The target is a CYTH domain-containing protein.

Target sequence: MGIEIERKFLVINDGWRSAAHRVIPMAQGYINDMGALDRGTQNASVRVRIEGDHAALNLKSRTIGHTRQEFDYPIPVEDARALLALCVGGLIDKRRHLVEHAGLTWEVDEFLGDNAGLVVAEVELDSADQAIELPDWAGAEVTDDARYYNVALASHPYSQW

Starting nanobody, numbered sequentially along the chain: EVQLVESGGGVVQPGRSLRLSCAASGFKFSKYDMHWVRQAPGKGLEWIGNIDYSGYTYYNPSLKSLVTISRDDSTNTLYLQMNSLRAEDTAIYYCAREIEDDDKPGRPLLDSWGKGTLVTVSS

Predicted structure:
Amino acid sequence: MGIEIERKFLVINDGWRSAAHRVIPMAQGYINDMGALDRGTQNASVRVRIEGDHAALNLKSRTIGHTRQEFDYPIPVEDARALLALCVGGLIDKRRHLVEHAGLTWEVDEFLGDNAGLVVAEVELDSADQAIELPDWAGAEVTDDARYYNVALASHPYSQW
Amino acid sequence: EVQLVESGGGVVQPGRSLRLSCAASGFKFSKYDMHWVRQAPGKGLEWIGNIDYSGYTYYNPSLKSLVTISRDDSTNTLYLQMNSLRAEDTAIYYCAREIEDDDKPGRPLLDSWGKGTLVTVSS
């Protein structure tokens, strides 16, 4: 099984914009009430996500007594737009900018809507102890702060902090 | 500040058992799925398994007969029991917290990691 390792930083100035070479519009939300997963009245989450020209319907089990499963189905973008209107709770709406620095591709997420004003940078690593050269626009590391992740931002958006 | 501190590593003879601990602090441990991952010398990361917030465990199929993961939410501690250790089990063992924010299907995002504890299996 593959795992994802990333580091997350606040962005403290606009210096990254001159090095940005691609922008990916992103939106996502959950069809199901995520509280129902916590209460045990549902056994899976259903997420709709648009990422640039692609969209997917993702089902992920939070099972008791079952093998954890995840299904990811590509869907037409127009269907995903309609499904986003059916989502329960908050939506994540952001622009992901790809920014090269020191041989790594950084993802600078510029949030919109209820999270407007928040800019967070991420970089994926090959190992937990990999050293990285921080760009001058990267501020405090927030990797272990759950408030800056999509699930938390959907339910308690930056505008309410 | 989220902290994960592994302990219990050391030098052990083949065929023996070893129990590793991971002390967690700085977050509500009982709300998070937790993972064990290892890295043998010169190799990539190998996922061992996880335990969800309800106590159910999932294992790497190649290791499932050799390991047991458990958690004690009252002491904020994650455990890895390893049995019948072999030289190939020599590795740095990490505990890690899963966060729900996957960018890639089928790949859990592990946002917080301990520094690891070294287990050396040698005769």

Every structure and binding outcome here is predicted by computation, and none is measured.

The first variant carries L110W in CDR3 and underperforms the starting design by a wide margin in silico. Leu110 rests against target Ile3 and shares a backbone hydrogen bond with target Glu4. With tryptophan, the model cannot place the nanobody reliably. The indole may be too bulky to let the two backbones pair. The starting design remains the template, the best design so far and the one that receives the next mutation.

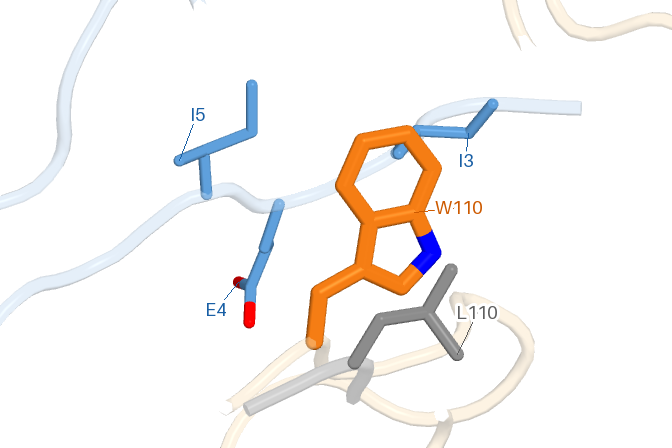
L110W beside target Ile3, Glu4 and Ile5, with the old side chain in gray, the new one in orange and target residues in blue. Throughout, dashed lines are the polar contacts of just the one model drawn; the text follows the consensus of the predictions, so the two can differ.

N50R, in CDR2, leaves the nanobody about as likely to bind, by the model. Asn50 only grazes target Arg68, whereas the longer Arg50 lies against it and brings two positive charges together. The added packing and the repulsion may roughly cancel. The template keeps Asn50.

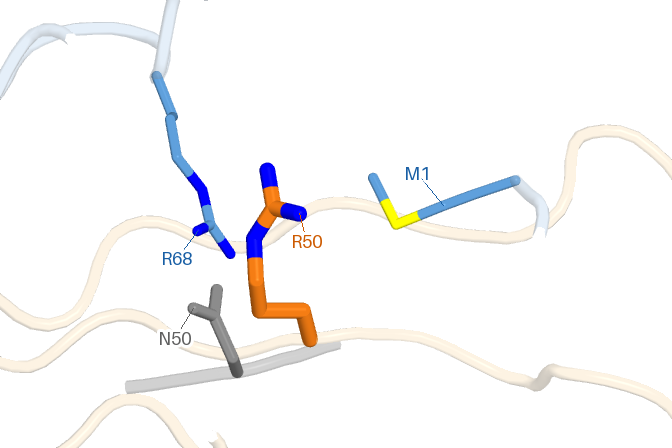
N50R with target Met1 and Arg68.

The CDR2 variant Y56N performs on a par with the template in silico. The Tyr56 ring sits against Gly65 in a target loop, while the smaller asparagine just brushes that residue and Ile64. Elsewhere, binder Glu100 gains a salt bridge to target Arg68. Either the ring contributes little in this setting or the new bridge makes up for it. The mutation is not kept.

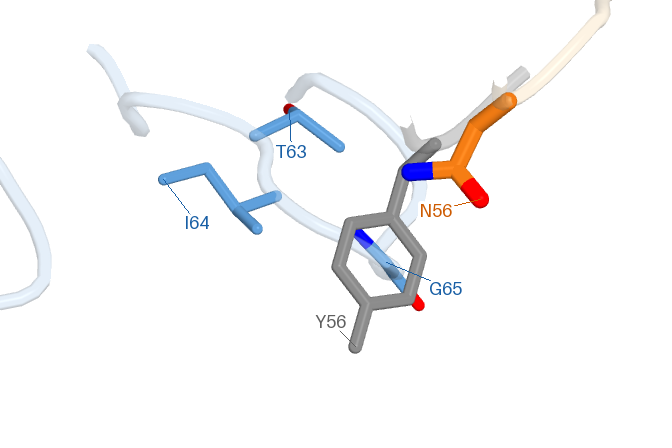
Y56N next to target Thr63, Ile64 and Gly65.

With D101L in CDR3, the nanobody is far less likely to bind, by the model. Asp101 contacts target Tyr149 and Asn150 and hydrogen-bonds to both the backbone and the side chain of Asn150. The variant yields no dependable complex to inspect. A leucine side chain cannot form those bonds, which suggests that this spot needs a polar partner. Asp101 stays.

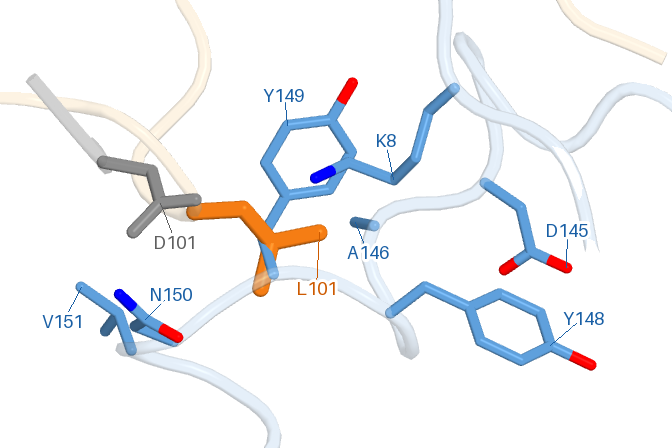
D101L laid onto the template's pose, near target Lys8, Tyr149, Asn150 and Val151.

L109Y and S112Y, made together in CDR3, underperform the template severely in silico. Leu109 fits among target Glu4, Glu6 and Tyr149, and Ser112 has only a glancing contact with target Asp144. The double variant's placement is uncertain. Two added rings could crowd the interface, but this result cannot assign the loss to either one. Both are dropped.

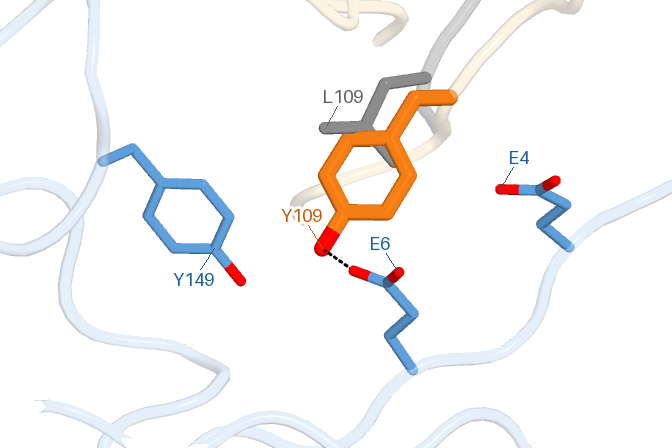
L109Y among target Glu4, Glu6 and Tyr149.

Y58M in CDR2 makes no appreciable difference in silico. Tyr58 lies along target His66, Thr67 and Arg68 and hydrogen-bonds to the His66 backbone. Methionine keeps only the Thr67 contact, and binder Ile99 and Leu109 lose their packing on target Ala146 and Tyr149, respectively. The contacts do not explain why these losses cost so little. The template is unchanged.

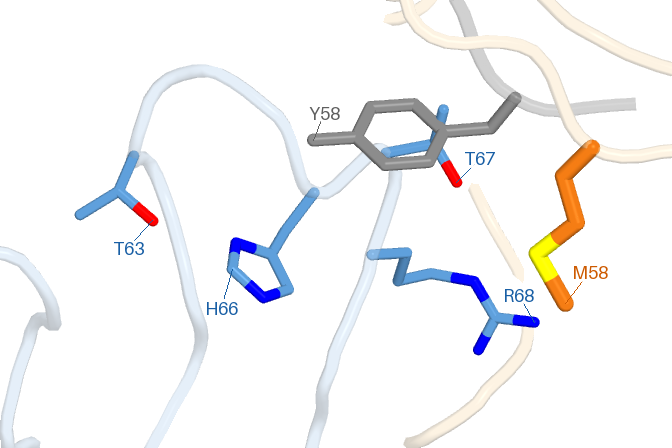
Y58M alongside target Thr63, His66, Thr67 and Arg68.

The next variant combines S54G in CDR2 with P105F in CDR3, and it outperforms the template in silico. Position 54 has no consistent target contact as either serine or glycine. Pro105 touches only target Asp72, while Phe105 spreads across the target strand residues Arg49, Asn58 and Asp72. Nearby, binder Asp102 gains a hydrogen bond to target Tyr30 and a salt bridge to Arg47, and the backbone of binder Asp103 bonds to target Arg49. Binder Glu100 loses its salt bridge to target Lys60.

A broad ring, together with release from proline's backbone constraint, may seat CDR3 better, although the two mutations are not tested separately. Both enter the template.

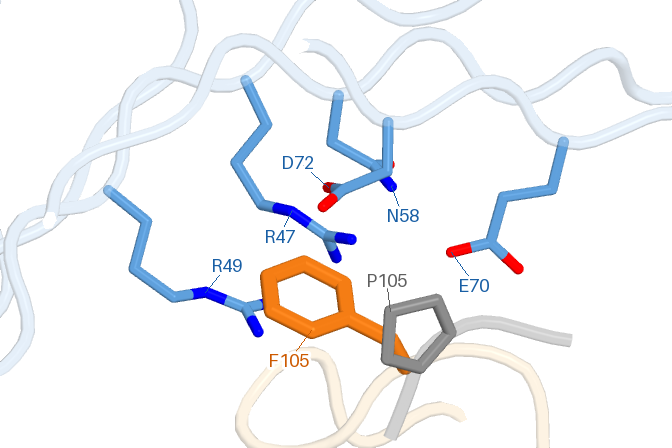
P105F with target Arg47, Arg49, Asn58, Glu70 and Asp72.

On this new template, the CDR3 mutation E100Y makes binding less likely, by the model. Glu100 leans on target Val151, and Tyr100 keeps that contact while also reaching target Lys60, so the extra packing does not pay. An acidic side chain may suit the surroundings of the lysine better, even without a direct salt bridge. Glu100 is retained.

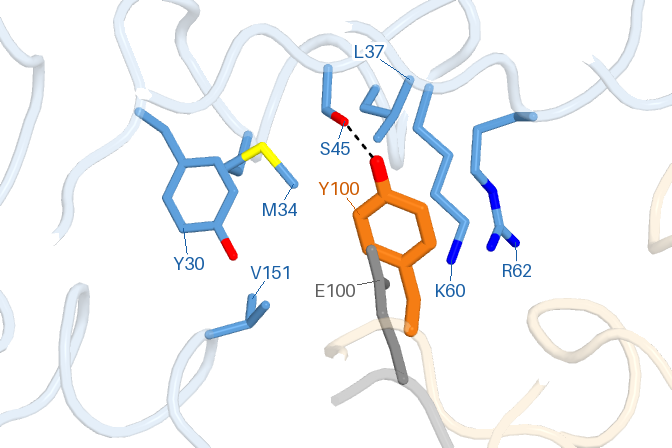
E100Y amid target residues including Tyr30, Lys60, Arg62 and Val151.

Pairing Y53E in CDR2 with D103G in CDR3 gives a variant that greatly underperforms in silico. Tyr53 hardly meets target Arg62. Asp103, although close to the acidic target Glu122, forms salt bridges with target Lys94 and Arg96 and hydrogen bonds with Arg49 and Asn150. No reliable binding mode emerges for the variant. Losing the aspartate's charge and loosening the loop with glycine is a plausible cause, but a contribution from Y53E cannot be excluded. Neither is carried forward.

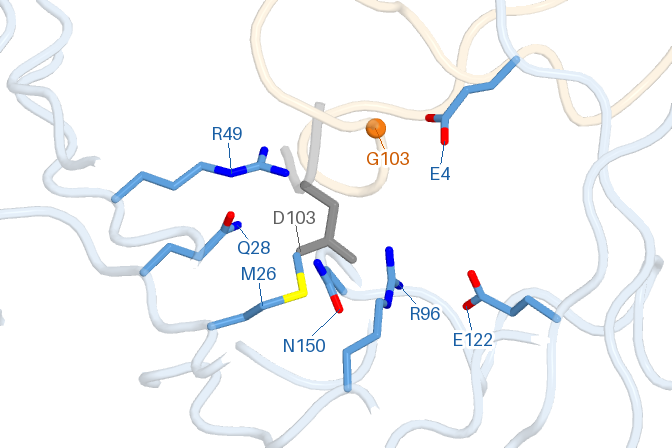
D103G with target residues including Arg49, Arg96, Glu122 and Asn150.

Y53K, alone in CDR2, outperforms the template in silico. The tyrosine's faint contact with target Arg62 disappears, and Lys53 finds no lasting partner in this model. The one gain is in CDR3, where binder Asp102 hydrogen-bonds to target Asn150. The local contacts do not account for the improvement, which may be indirect. Lys53 joins the template.

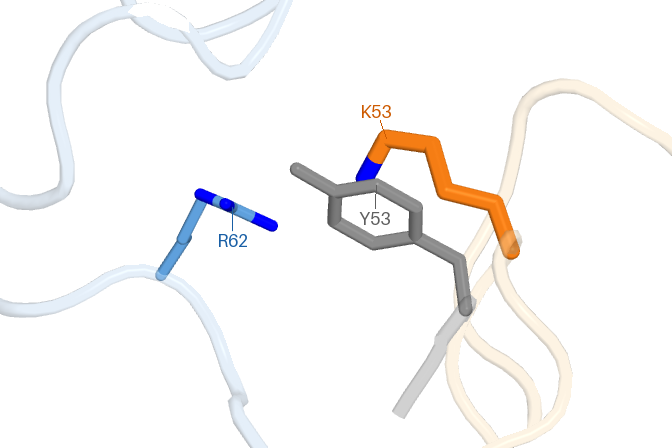
Y53K near target Arg62.

Y58E, also in CDR2, makes the nanobody more likely to bind, by the model. In the current template, Tyr58 contacts only target Met1. Glu58 instead lies against target Thr67 and hydrogen-bonds to the Arg68 backbone. Its neighbors engage too: binder Asp52 bonds to the backbone of target Gly65, and binder Tyr56 gains packing on target His66 and a hydrogen bond to Thr67.

The carboxylate may help align CDR2 with this target loop through a bond that methionine, tried on an earlier template, is poorly suited to make. The mutation is adopted.

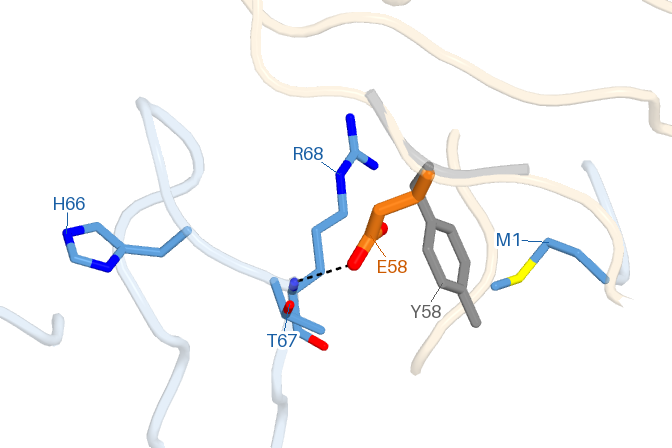
Y58E beside target Met1, His66, Thr67 and Arg68.

S112Y, this time by itself, underperforms the template heavily in silico. At the end of CDR3, Tyr112 settles against target Asp144, which serine scarcely reaches. However, binder Arg97 loses its hydrogen bond to the Asp144 backbone, and binder Leu109 comes away from target Ile5. New contacts from binder Leu45 to target Ile5 and from binder Asp103 to target Asn150 do not compensate. The ring may displace the base of CDR3, and could also have contributed to the earlier result with L109Y. Ser112 stays.

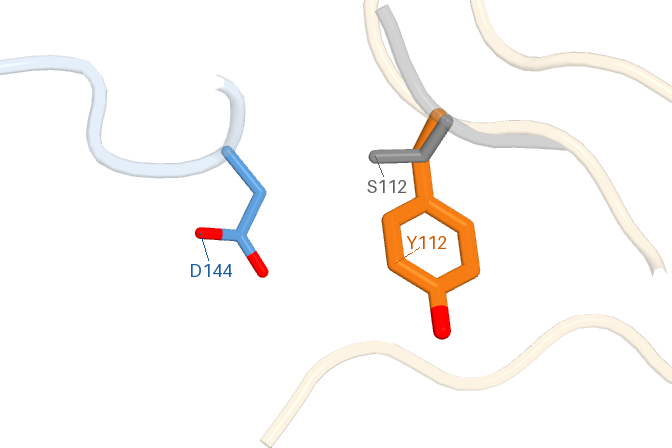
S112Y next to target Asp144.

The CDR3 variant L110H is much less likely to bind, by the model. His110 touches target Ile5, giving up leucine's packing on Ile3 and its backbone hydrogen bond with Glu4. Some contacts appear elsewhere, including a salt bridge from binder Lys104 to target Glu6, but binder Lys53 and Tyr56 lose contacts with target Ile64, His66 and Thr67. Taken with L110W, this suggests that an aliphatic side chain supports the backbone pairing better than a rigid ring. The template keeps Leu110.

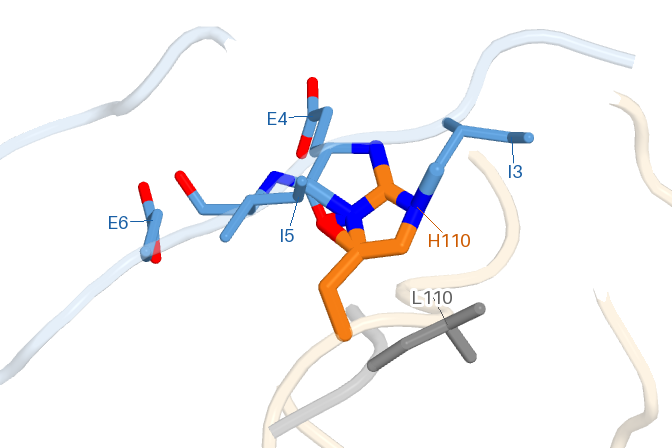
L110H along target Ile3, Glu4, Ile5 and Glu6.

G54R in CDR2 underperforms in silico. Gly54 just skims target Ile64, whereas Arg54 puts a positive charge near target Arg62. Binder Asp52 loses its bond to the target Gly65 backbone, and binder Lys53 and Tyr56 lift off target Ile64 and His66. Repulsion, bulk or both probably push CDR2 away from the loop. The mutation is set aside.

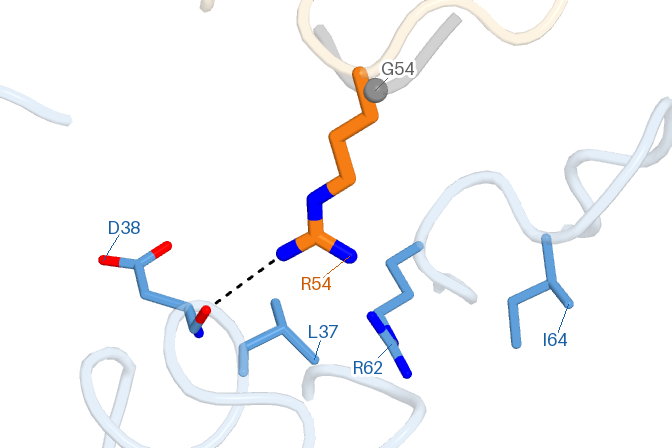
G54R with target Leu37, Asp38, Arg62 and Ile64.

N50R, repeated on the current template, comes out about level with it in silico. Where Asn50 makes only marginal contact with target Arg68, the arginine packs against it and now also hydrogen-bonds to the target His66 backbone. As before, the nearness of like charges may offset the gains. Asn50 remains.

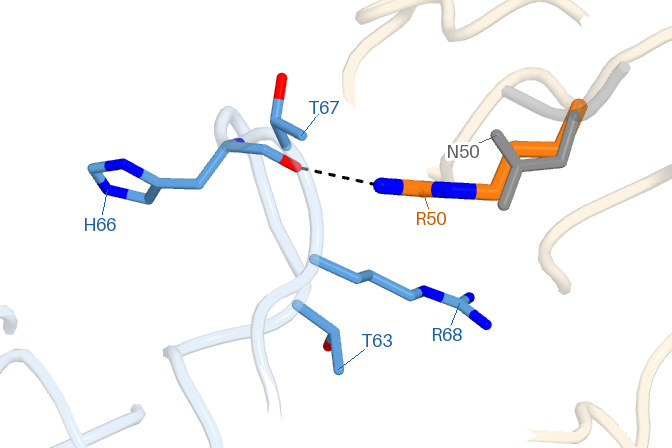
N50R beside target Thr63, His66, Thr67 and Arg68.

With I99F in CDR3, binding becomes far less likely, by the model. Both side chains contact target Ala146 and Tyr149, so the visible differences lie elsewhere. Binder Arg97 loses its bond to the target Asp144 backbone, and binder Glu100 leaves target Val151. There are gains too, between binder Leu45 and target Ile3 and Ile5, and between binder Asp101 and the target Asn150 backbone. The larger ring may shift CDR3, though these mixed changes only partly explain so large a drop. Ile99 is kept.

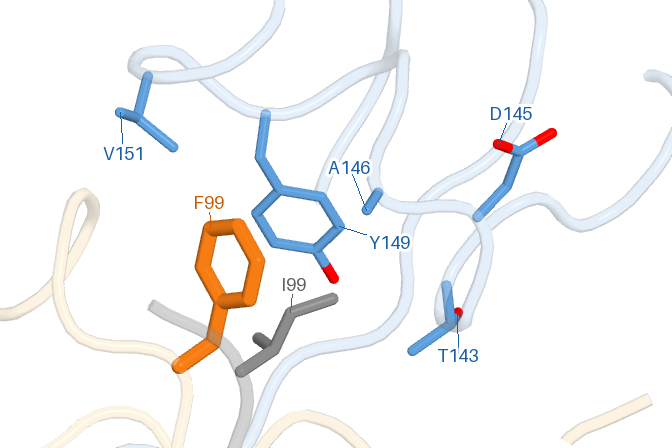
I99F among target Thr143, Asp145, Ala146, Tyr149 and Val151.

The best design overall carries Y53K, S54G, Y58E and P105F. It far outperforms the starting design in silico, and its interface is predicted with confidence.

Final sequence: EVQLVESGGGVVQPGRSLRLSCAASGFKFSKYDMHWVRQAPGKGLEWIGNIDKGGYTEYNPSLKSLVTISRDDSTNTLYLQMNSLRAEDTAIYYCAREIEDDDKFGRPLLDSWGKGTLVTVSS

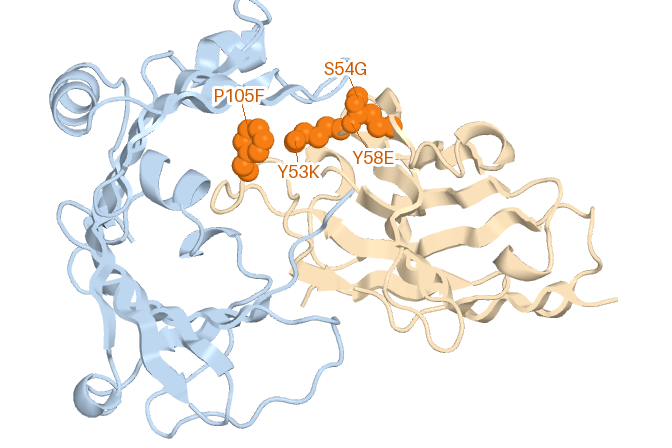
The whole final complex, with the target in pale blue, the nanobody in pale orange and the side chains that differ from the start as orange spheres.

The predictions favor a binder that grips the target's N-terminal segment through backbone pairing and hydrophobic packing. Binder Pro108 and Leu110 hydrogen-bond to the backbone of target Glu4, and framework residues Val37, Trp47 and Trp113, which are not varied here, join them around target Ile3. Aliphatic side chains are preferred over the rings tried at binder positions 99 and 110, and a small residue at 112.

In the middle of CDR3, the model favors acidic residues at 100 and 101, and probably at 103. Binder Asp102 and Asp103 meet the target's basic Arg47, Arg49 and Arg96. Phenylalanine at 105, favored jointly with Gly54, finishes against the target strand from Glu70 to Asp72. In CDR2, the preferred combination is lysine at 53, a small residue at 54 and glutamate at 58, with hydrogen bonds to the backbone of the target loop from Ile64 to Arg68.

The changes to avoid, by these predictions, are rings at binder positions 99, 110 and 112, removal of the CDR3 carboxylates tested, and arginine at 54 near target Arg62. Added bulk is a poor trade when it costs the neighboring residues their hydrogen bonds to the target backbone.